# A nanobody against a nucleotidyl transferase domain

The target is a polymerase nucleotidyl transferase domain-containing protein from candidate phyla bacteria, and the sequence used may be a single domain of it. The site centres on a helix that displays both hydrophobic and acidic side chains, together with a neighbouring strand and nearby loops. The binder is a 123-residue nanobody.

Target sequence: MVRNCTEDREMDNTKNIDKSVLAKAKKYRKLLEENGVKISAFYLFGSQAQGTAKPGSDIDIGVVSSDFTKDRITEAVKLDLLGDKIDSAIEPHPFSPEEFKDKYYLLAQEVSKTGIKV

Starting nanobody: QVQLQESGGGLVQAGSSLRLACAATGSIEGIFRMGWYRQAPGKQRGMVAIIYINGLIYYADSVKGRFTISRDNAKNTVYLQMNSLKPEDTATYYCHAKLFYIDGGSFSFRNYWGQGTQVTVSS

Structure prediction before any mutation:
Amino acid sequence: MVRNCTEDREMDNTKNIDKSVLAKAKKYRKLLEENGVKISAFYLFGSQAQGTAKPGSDIDIGVVSSDFTKDRITEAVKLDLLGDKIDSAIEPHPFSPEEFKDKYYLLAQEVSKTGIKV
Amino acid sequence: QVQLQESGGGLVQAGSSLRLACAATGSIEGIFRMGWYRQAPGKQRGMVAIIYINGLIYYADSVKGRFTISRDNAKNTVYLQMNSLKPEDTATYYCHAKLFYIDGGSFSFRNYWGQGTQVTVSS
């Protein structure tokens, strides 16, 4: 019995994820956009995306935006504050587009390779 | 390793004040933010007050004007002065710290939580 392609697609990113976590990630993306963040890519990654999350695990979110090329602290604060309005477990990780393409930035490589686009 | 120790909770009557303290101890390289969250039975844990590395302070709407967060940088300690307490302020209050370090130009965050301290406000 060969199910690799079909099961990979069904076990693809959304099937192994807590539905409430995915809903929170989508709500968070919408809130960021409503608050002026120009998102070029948005990922759920880490234990939630890998299906290894335990109760109390963070919701790791990678946010790629051209807005993150100037005042990194101010933008990180904005992402963090808005995340708390959804769920205190949300852990945002900001990337500029340039950083996200950097092959020597290990976290960016992890997010791009293992994250679930939302 | 970092530990957060809360103190100052208790049972008080409506209209009273309490002051919570949270001291962070251990191997601390940098604190991105510290603050207080609370959780009442059947509710999600929600932000109460936070202070960021750049000095910005945010409060939940329900506590603005009644609660004041402050920080003693030398002691890695935050305080929450809670005035004009109401029964709806009853919750377990958790101290939270988000620490960061820079390794080769990359940010890394670690979150720490206290064990929580009970605040009960009777009418």
């Amino acid at each position: 019995m060969v199910r690799n392609c079909t099961e990979d697609r069904e076990m693809d990113n959304t099937k192994n994820i807590d539905k409430s976590v995915l809903a929170k990630a989508k709500k968070y993306r919408k809130l960021l956009e409503e608050n002026g963040v120009k998102i070029s890519a948005f990922y759920l990654f880490g234990s939630q995306a890998q299906g290894t999350a335990k109760p109390g695990s963070d919701i790791d979110i990678g946010v790629v935006s051209s807005d993150f090329t100037k005042d990194r602290i101010t933008e990180a604060v904005k992402l963090d504050l808005l995340g708390d309005k959804i769920d205190s477990a949300i852990e945002p990780h900001p990337f500029s587009p340039e950083e996200f393409k950097d092959k020597y930035y290990l976290l960016a490589q992890e997010v791009s390779k293992t994250g679930i686009k939302v | 390793q970092v530990q957060l120790q809360e103190s100052g909770g208790g049972l008080v009557q409506a209209g009273s004040s309490l002051r919570l303290a949270c001291a962070a101890t251990g191997s601390i390289e940098g604190i991105f933010r510290m603050g207080w969250y609370r959780q009442a039975p059947g509710k999600q844990r929600g932000m109460v007050a936070i202070i960021y590395i750049n000095g910005l302070i945010y409060y939940a709407d329900s506590v603005k004007g009644r609660f004041t967060i402050s920080r003693d940088n030398a002691k890695n300690t935050v305080y929450l002065q809670m005035n004009s307490l109401k029964p709806e302020d009853t919750a377990t209050y958790y101290c939270h710290a988000k620490l960061f370090y820079i390794d080769g130009g990359s940010f890394s965050f670690r979150n720490y939580w206290g064990q929580g301290t009970q605040v009960t406000v009777s009418s």

Residues are numbered sequentially along each chain, with no antibody numbering scheme. Every structure and effect described here comes from computer prediction, and none is measured. Each round starts from the best design so far and is compared with it.

## CDR2 and the helix face

Round 1 makes Tyr52Ile in the binder's CDR2, where the tyrosine packs on the target's Val77 and Asp80 and hydrogen-bonds to Asp80. With this variant, binding is expected to decrease, and the starting design stays. No reliable pose emerges, so contacts cannot explain the loss, though isoleucine may be too short to replace the ring.

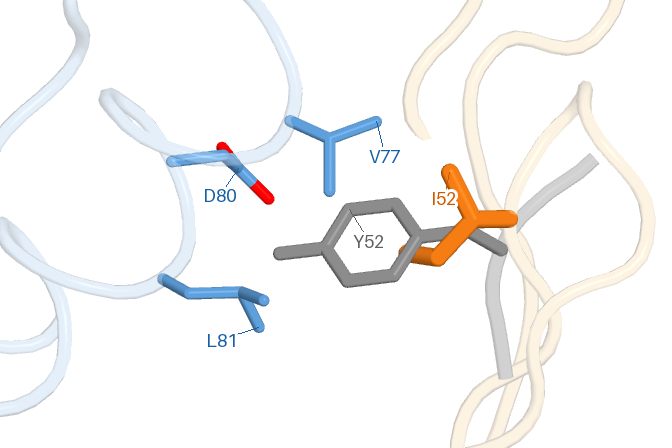
Tyr52Ile beside target Val77, Asp80 and Leu81, with the old side chain gray, the new one orange and target residues blue. Throughout, dashed lines are the polar contacts of just the one model drawn; the discussion ignores those that don't recur across predictions.

Round 2 makes Tyr52Phe + Ser106Asp. Tyr52 has the contacts just described, and Ser106 in CDR3 rests on the target's Tyr105. With both in place, the target is predicted to be engaged as well as before, and neither is kept. Phe52 loses the hydrogen bond but packs on Val77, Asp80 and Leu81, while Asp106 still meets Tyr105. This suggests that the ring at 52 matters more than its hydroxyl.

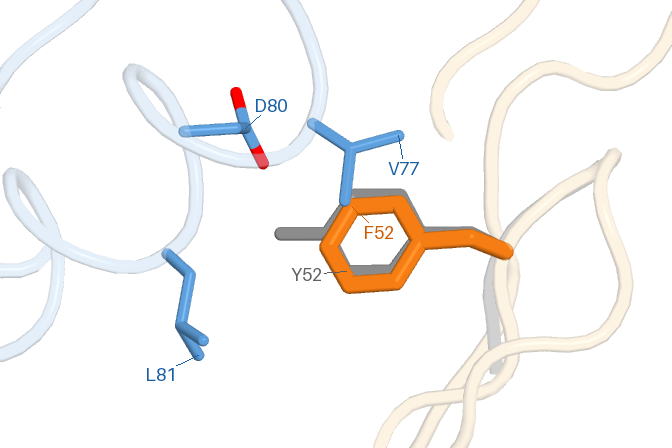
Tyr52Phe beside target Val77, Asp80 and Leu81.

## CDR3 and the strand around Glu91

Round 3 makes Lys98Arg + Asn111His. Lys98 forms salt bridges with the target's Asp80 and Glu91, and Asn111 hydrogen-bonds to Glu91. The predicted call is no difference, so the starting design remains. Arg98 keeps the Asp80 bridge, packs on Glu91 and hydrogen-bonds to the backbone of Ile90, while His111 bonds to the target's Asp58. Polar contacts seem to be exchanged with no net gain.

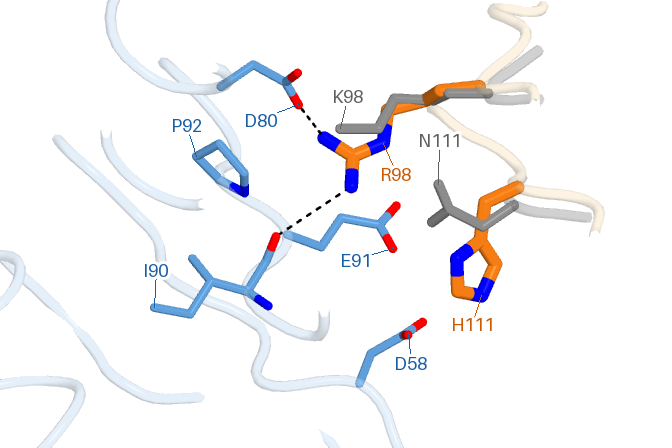
Lys98Arg + Asn111His among target Asp58, Asp80, Ile90, Glu91 and Pro92.

Round 4 makes Ile50His + Phe107Tyr. Ile50 in CDR2 only grazes the target's Leu81, and Phe107 brushes its Ile73, Tyr105 and Leu107. The computed outcome is flat for binding, and the pair is set aside. His50 grazes Asp84 and Tyr107 packs on the target's Arg72, apparently too small a change to matter.

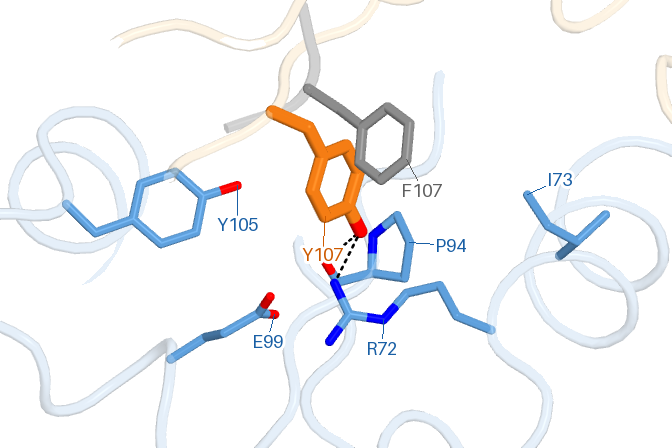
Phe107Tyr among target Arg72, Ile73, Pro94, Glu99 and Tyr105.

Round 5 makes Arg33Met + Tyr58Trp + Phe109Tyr. Arg33 in CDR1 packs on the target's Asp80 and forms salt bridges with Asp80 and Asp84. Tyr58 packs on Leu81, and Phe109 lightly touches Glu91 and Pro92. Binding is expected to stay level, and none is kept.

Met33 only skims Asp80, Trp58 stays on Leu81, and Tyr109 brushes Ala76 and Glu91. Elsewhere, the binder's Leu56 gains packing on Val77, while its Asn54 leaves Ile73 and Asn111 loses its bond to Glu91. These contacts do not explain why losing the salt bridges carries no net cost.

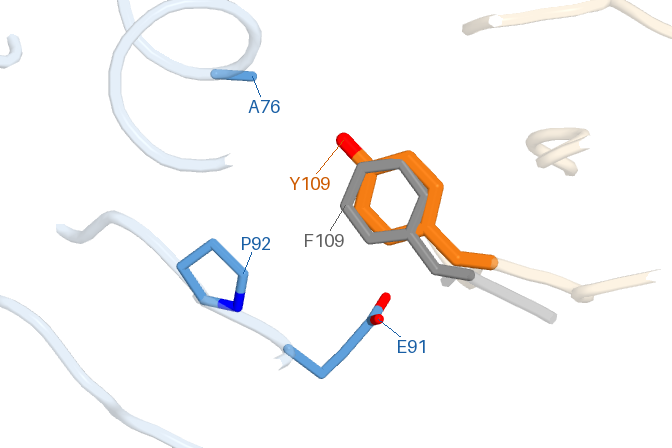
Phe109Tyr near target Ala76, Glu91 and Pro92.

Round 6 makes Gly105Asn + Phe109Tyr + Asn111His, all in CDR3. Gly105 has no steady contact, Phe109 grazes the target's Glu91 and Pro92, and Asn111 bonds to Glu91. With these in place, the target is predicted to be engaged better, and all three are carried forward.

The binder's Asn105 now brushes the target's Tyr104, Tyr105 and Leu106. Tyr109 packs on Glu91, and His111 keeps the hydrogen bond to it. CDR3 may sit more closely along this edge of the site, but no single substitution can be credited.

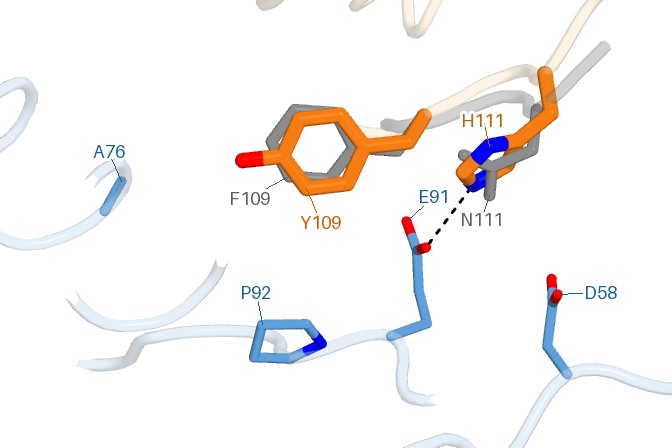
Phe109Tyr + Asn111His among target Asp58, Ala76, Glu91 and Pro92.

## The acidic patch and its surroundings

Round 7 makes Leu56Ile in CDR2, where the leucine is in slight contact with the target's Val77. The predicted call is no difference, and Leu56 stays. Isoleucine touches Val77 just as lightly, as is reasonable for a similar side chain at the rim.

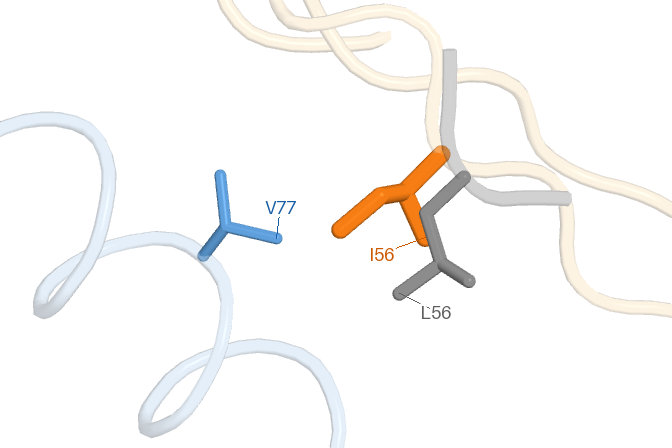
Leu56Ile beside target Val77.

Round 8 makes Arg33Leu, replacing the arginine that bridges the target's Asp80 and Asp84. The computed outcome is negative for binding, so Arg33 stays. Leucine only grazes Asp80 and offers these carboxylates no charge, which is the likely cost. Methionine is also uncharged, but its companion substitutions in round 5 may mask such a loss.

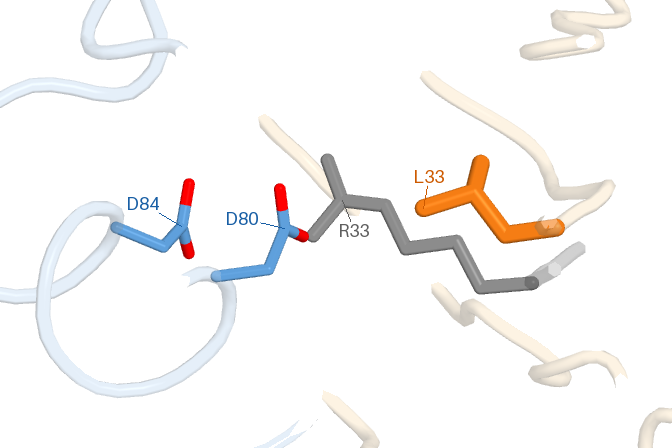
Arg33Leu beside target Asp80 and Asp84.

Round 9 makes Ile102Met at a CDR3 position with no steady target contact. Binding is expected to stay level, and the substitution is dropped. Methionine also finds no lasting partner, which probably explains the indifference.

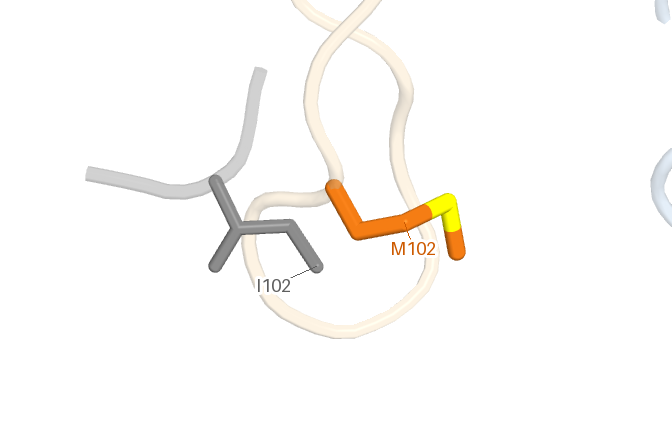
Ile102Met, with no target residue close enough to be drawn.

Round 10 makes Asn54Tyr + Tyr58Leu + His111Lys. Asn54 packs on the target's Ile73, Tyr58 packs on Leu81, and His111 bonds to Glu91. With these in place, the target is predicted to be engaged less well, and none is kept.

Tyr54 and Leu58 retain the same partners, while Lys111 packs on Glu91 and forms salt bridges with it and the target's Asp58. The binder's Phe32 and Leu56 gain packing on Ile73 and Leu81, respectively, but Tyr109 loses its packing on Glu91. Lysine may displace that tyrosine, although the cause is not isolated. Extra salt bridges do not guarantee a better prediction.

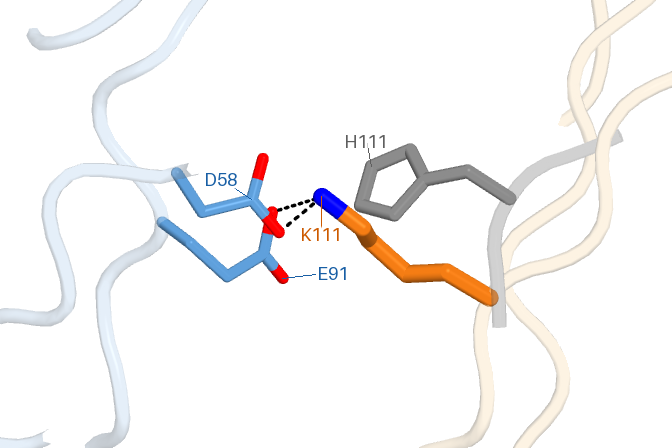
His111Lys beside target Asp58 and Glu91.

Round 11 makes Arg33Ser + Leu56Ile. Arg33 pairs with the target's Asp80 and Asp84, and Leu56 skims Val77. The predicted call is worse, and the pair is discarded. Ser33 makes no steady contact, while Ile56 packs on Val77. Since Leu56Ile alone is neutral, the lost arginine is the likelier cause.

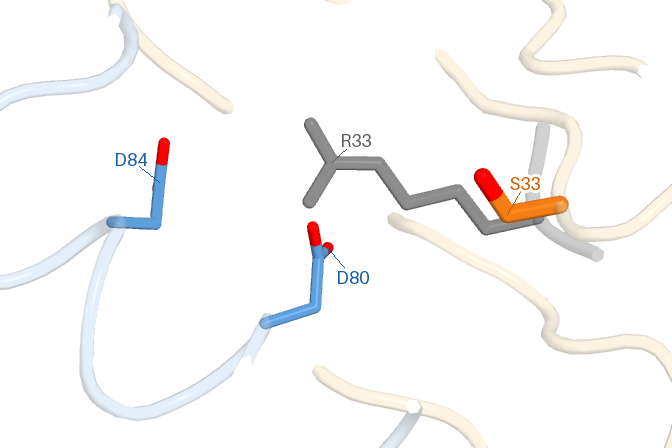
Arg33Ser beside target Asp80 and Asp84.

Round 12 makes Lys98Tyr, replacing the lysine that links the target's Asp80 and Glu91. The computed outcome is strongly negative for binding, so Lys98 stays. The variant has no dependable pose to inspect. A bulky neutral ring probably suits the space between these carboxylates poorly, whereas arginine, tolerated in round 3, preserves the positive charge.

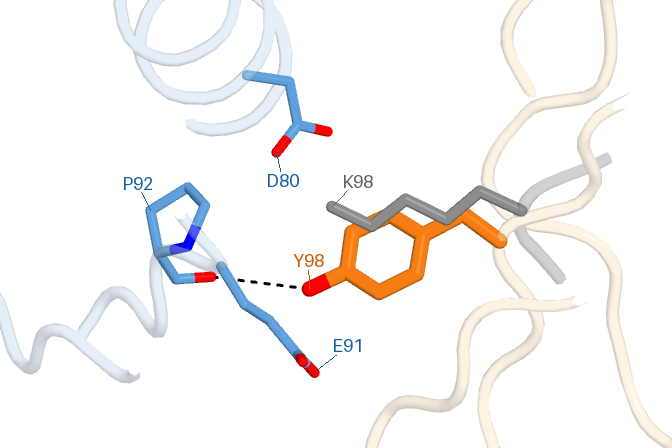
Lys98Tyr near target Asp80, Glu91 and Pro92.

## The helix from Arg72 to Asp84

Round 13 makes Gly30Arg + Tyr58Asn. Gly30 in CDR1 has no steady contact, and Tyr58 packs on the target's Leu81. Binding is expected to increase, and both are carried forward. Arg30 brushes Ile73, Asn58 still packs on Leu81, and the binder's Asn54 gains packing on Val77. CDR2 may settle more snugly on the helix, but the two substitutions cannot be separated.

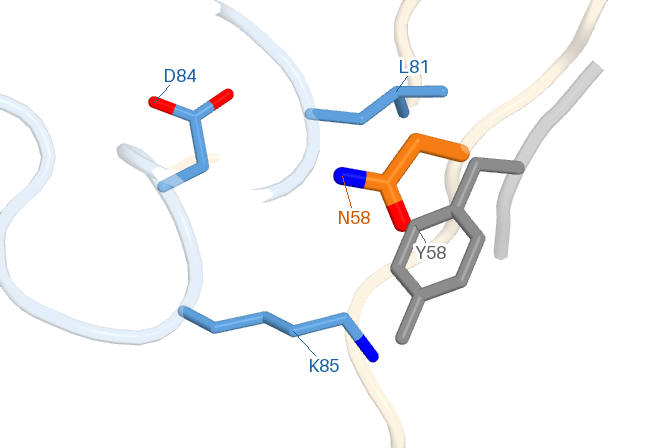
Tyr58Asn near target Leu81, Asp84 and Lys85.

Round 14 tries Ile102Met on this new background, where Ile102 still has no steady contact. The target is predicted to be engaged as well as by the best design so far, and Ile102 stays. Methionine again finds no stable partner, so its extra reach seems to offer nothing.

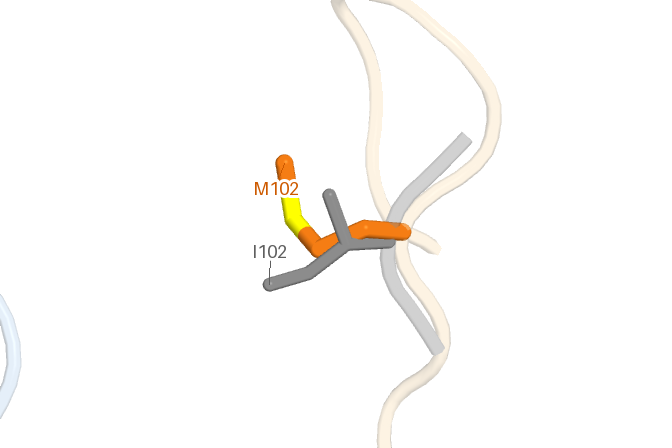
Ile102Met, again with no target residue near enough to be drawn.

Round 15 makes Phe100Ile in CDR3, where the phenylalanine packs on the target's Ile73. The predicted call is better, and Ile100 is carried forward. It only grazes Ile73, but the binder's Ile102 now packs there. The binder's Asn105 also packs on the target's Leu106 and forms a backbone-to-backbone hydrogen bond with Leu107. The smaller side chain probably lets the loop settle, giving up some of its own contact to the benefit of its neighbours.

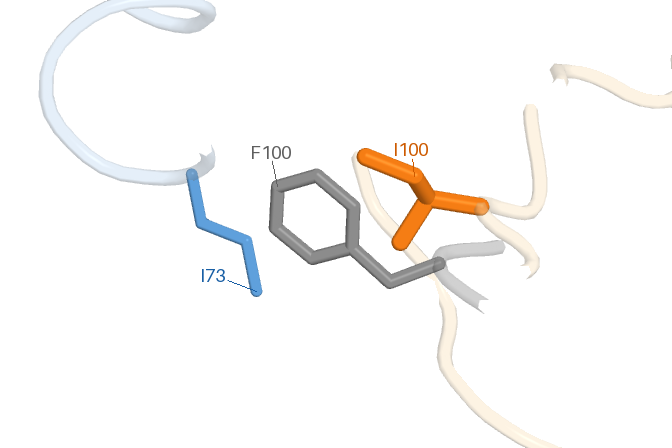
Phe100Ile beside target Ile73.

Round 16 makes Tyr52Ser + Phe107Leu. Tyr52 now packs on the target's Val77, Asp80 and Leu81 and hydrogen-bonds to Asp80 and the Leu81 backbone. Phe107 packs on Arg72, His93 and Pro94. The computed outcome is strongly negative for binding, and neither is kept.

Ser52 retains only Val77, and the binder's Leu107 only Arg72. Asn58 loses its packing on Leu81, and Asn105 loses its hold on the target's Leu106 and Leu107. Removing both rings probably loosens both sides of the interface, though the share of each is unknown.

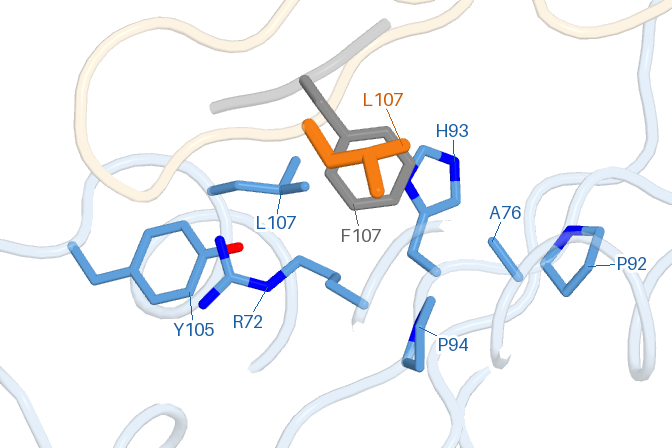
Phe107Leu among target Arg72, Ala76, Pro92, His93, Pro94, Tyr105 and Leu107.

Round 17 makes Arg33Gly + Tyr52Asp + Ile100Thr. Arg33 bridges the target's Asp80 and Asp84, Tyr52 covers Val77, Asp80 and Leu81, and Ile100 grazes Ile73. Binding is expected to decrease sharply, and the variant is dropped. With no trustworthy pose, contacts offer no explanation. Removing a positive charge and adding a negative one beside an acidic patch is a plausible cause.

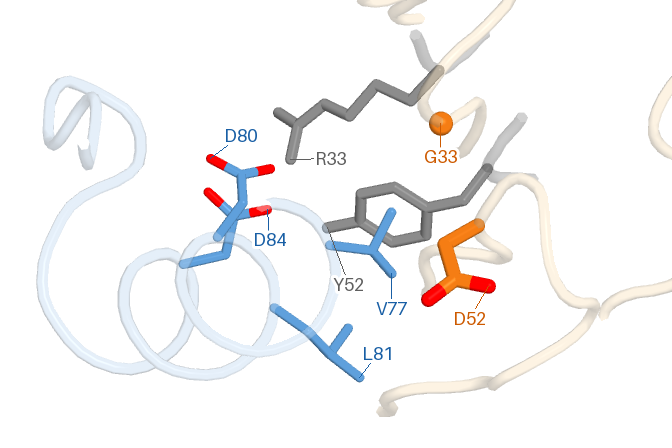
Tyr52Asp + Arg33Gly near target Val77, Asp80, Leu81 and Asp84.

## The whole interface

The best design overall comes from round 15 and carries Gly30Arg + Tyr58Asn + Phe100Ile + Gly105Asn + Phe109Tyr + Asn111His. It is predicted to bind far better than the starting nanobody, with a confidently modelled interface.

Final nanobody: QVQLQESGGGLVQAGSSLRLACAATGSIERIFRMGWYRQAPGKQRGMVAIIYINGLINYADSVKGRFTISRDNAKNTVYLQMNSLKPEDTATYYCHAKLIYIDGNSFSYRHYWGQGTQVTVSS

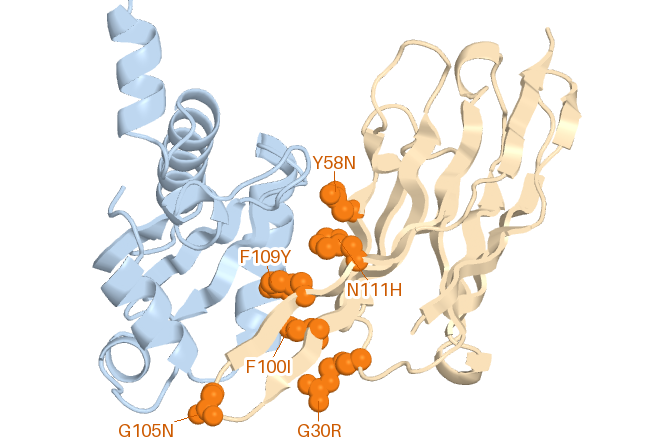
The final complex, with the target pale blue, the binder pale orange and the side chains that differ from the start as orange spheres.

The predictions favor positive side chains at binder positions 33 and 98, facing the target's Asp80, Asp84 and Glu91. They also favor an aromatic ring at 52, which lies with the binder's Phe32 on the helix face around Val77. In the best model, the binder's Arg30, Ile53 and Ile102 cover Ile73, while its Asn54 and Asn58 pack on Val77 and Leu81.

In CDR3, the predictions favor isoleucine over phenylalanine at 100. The preferred loop sets Phe107 against the target's Arg72, His93 and Pro94, and Tyr109 against Glu91 and His93 with a hydrogen bond to the Pro92 backbone. His111 bonds to Glu91, and Asn105 meets the target's Leu106 and Leu107, though these residues are not tested individually.

The predictions argue against uncharged replacements at 33, a bulky neutral residue at 98, and nonaromatic residues at 52. Conservative hydrophobic swaps at 56 and 102 offer no predicted gain.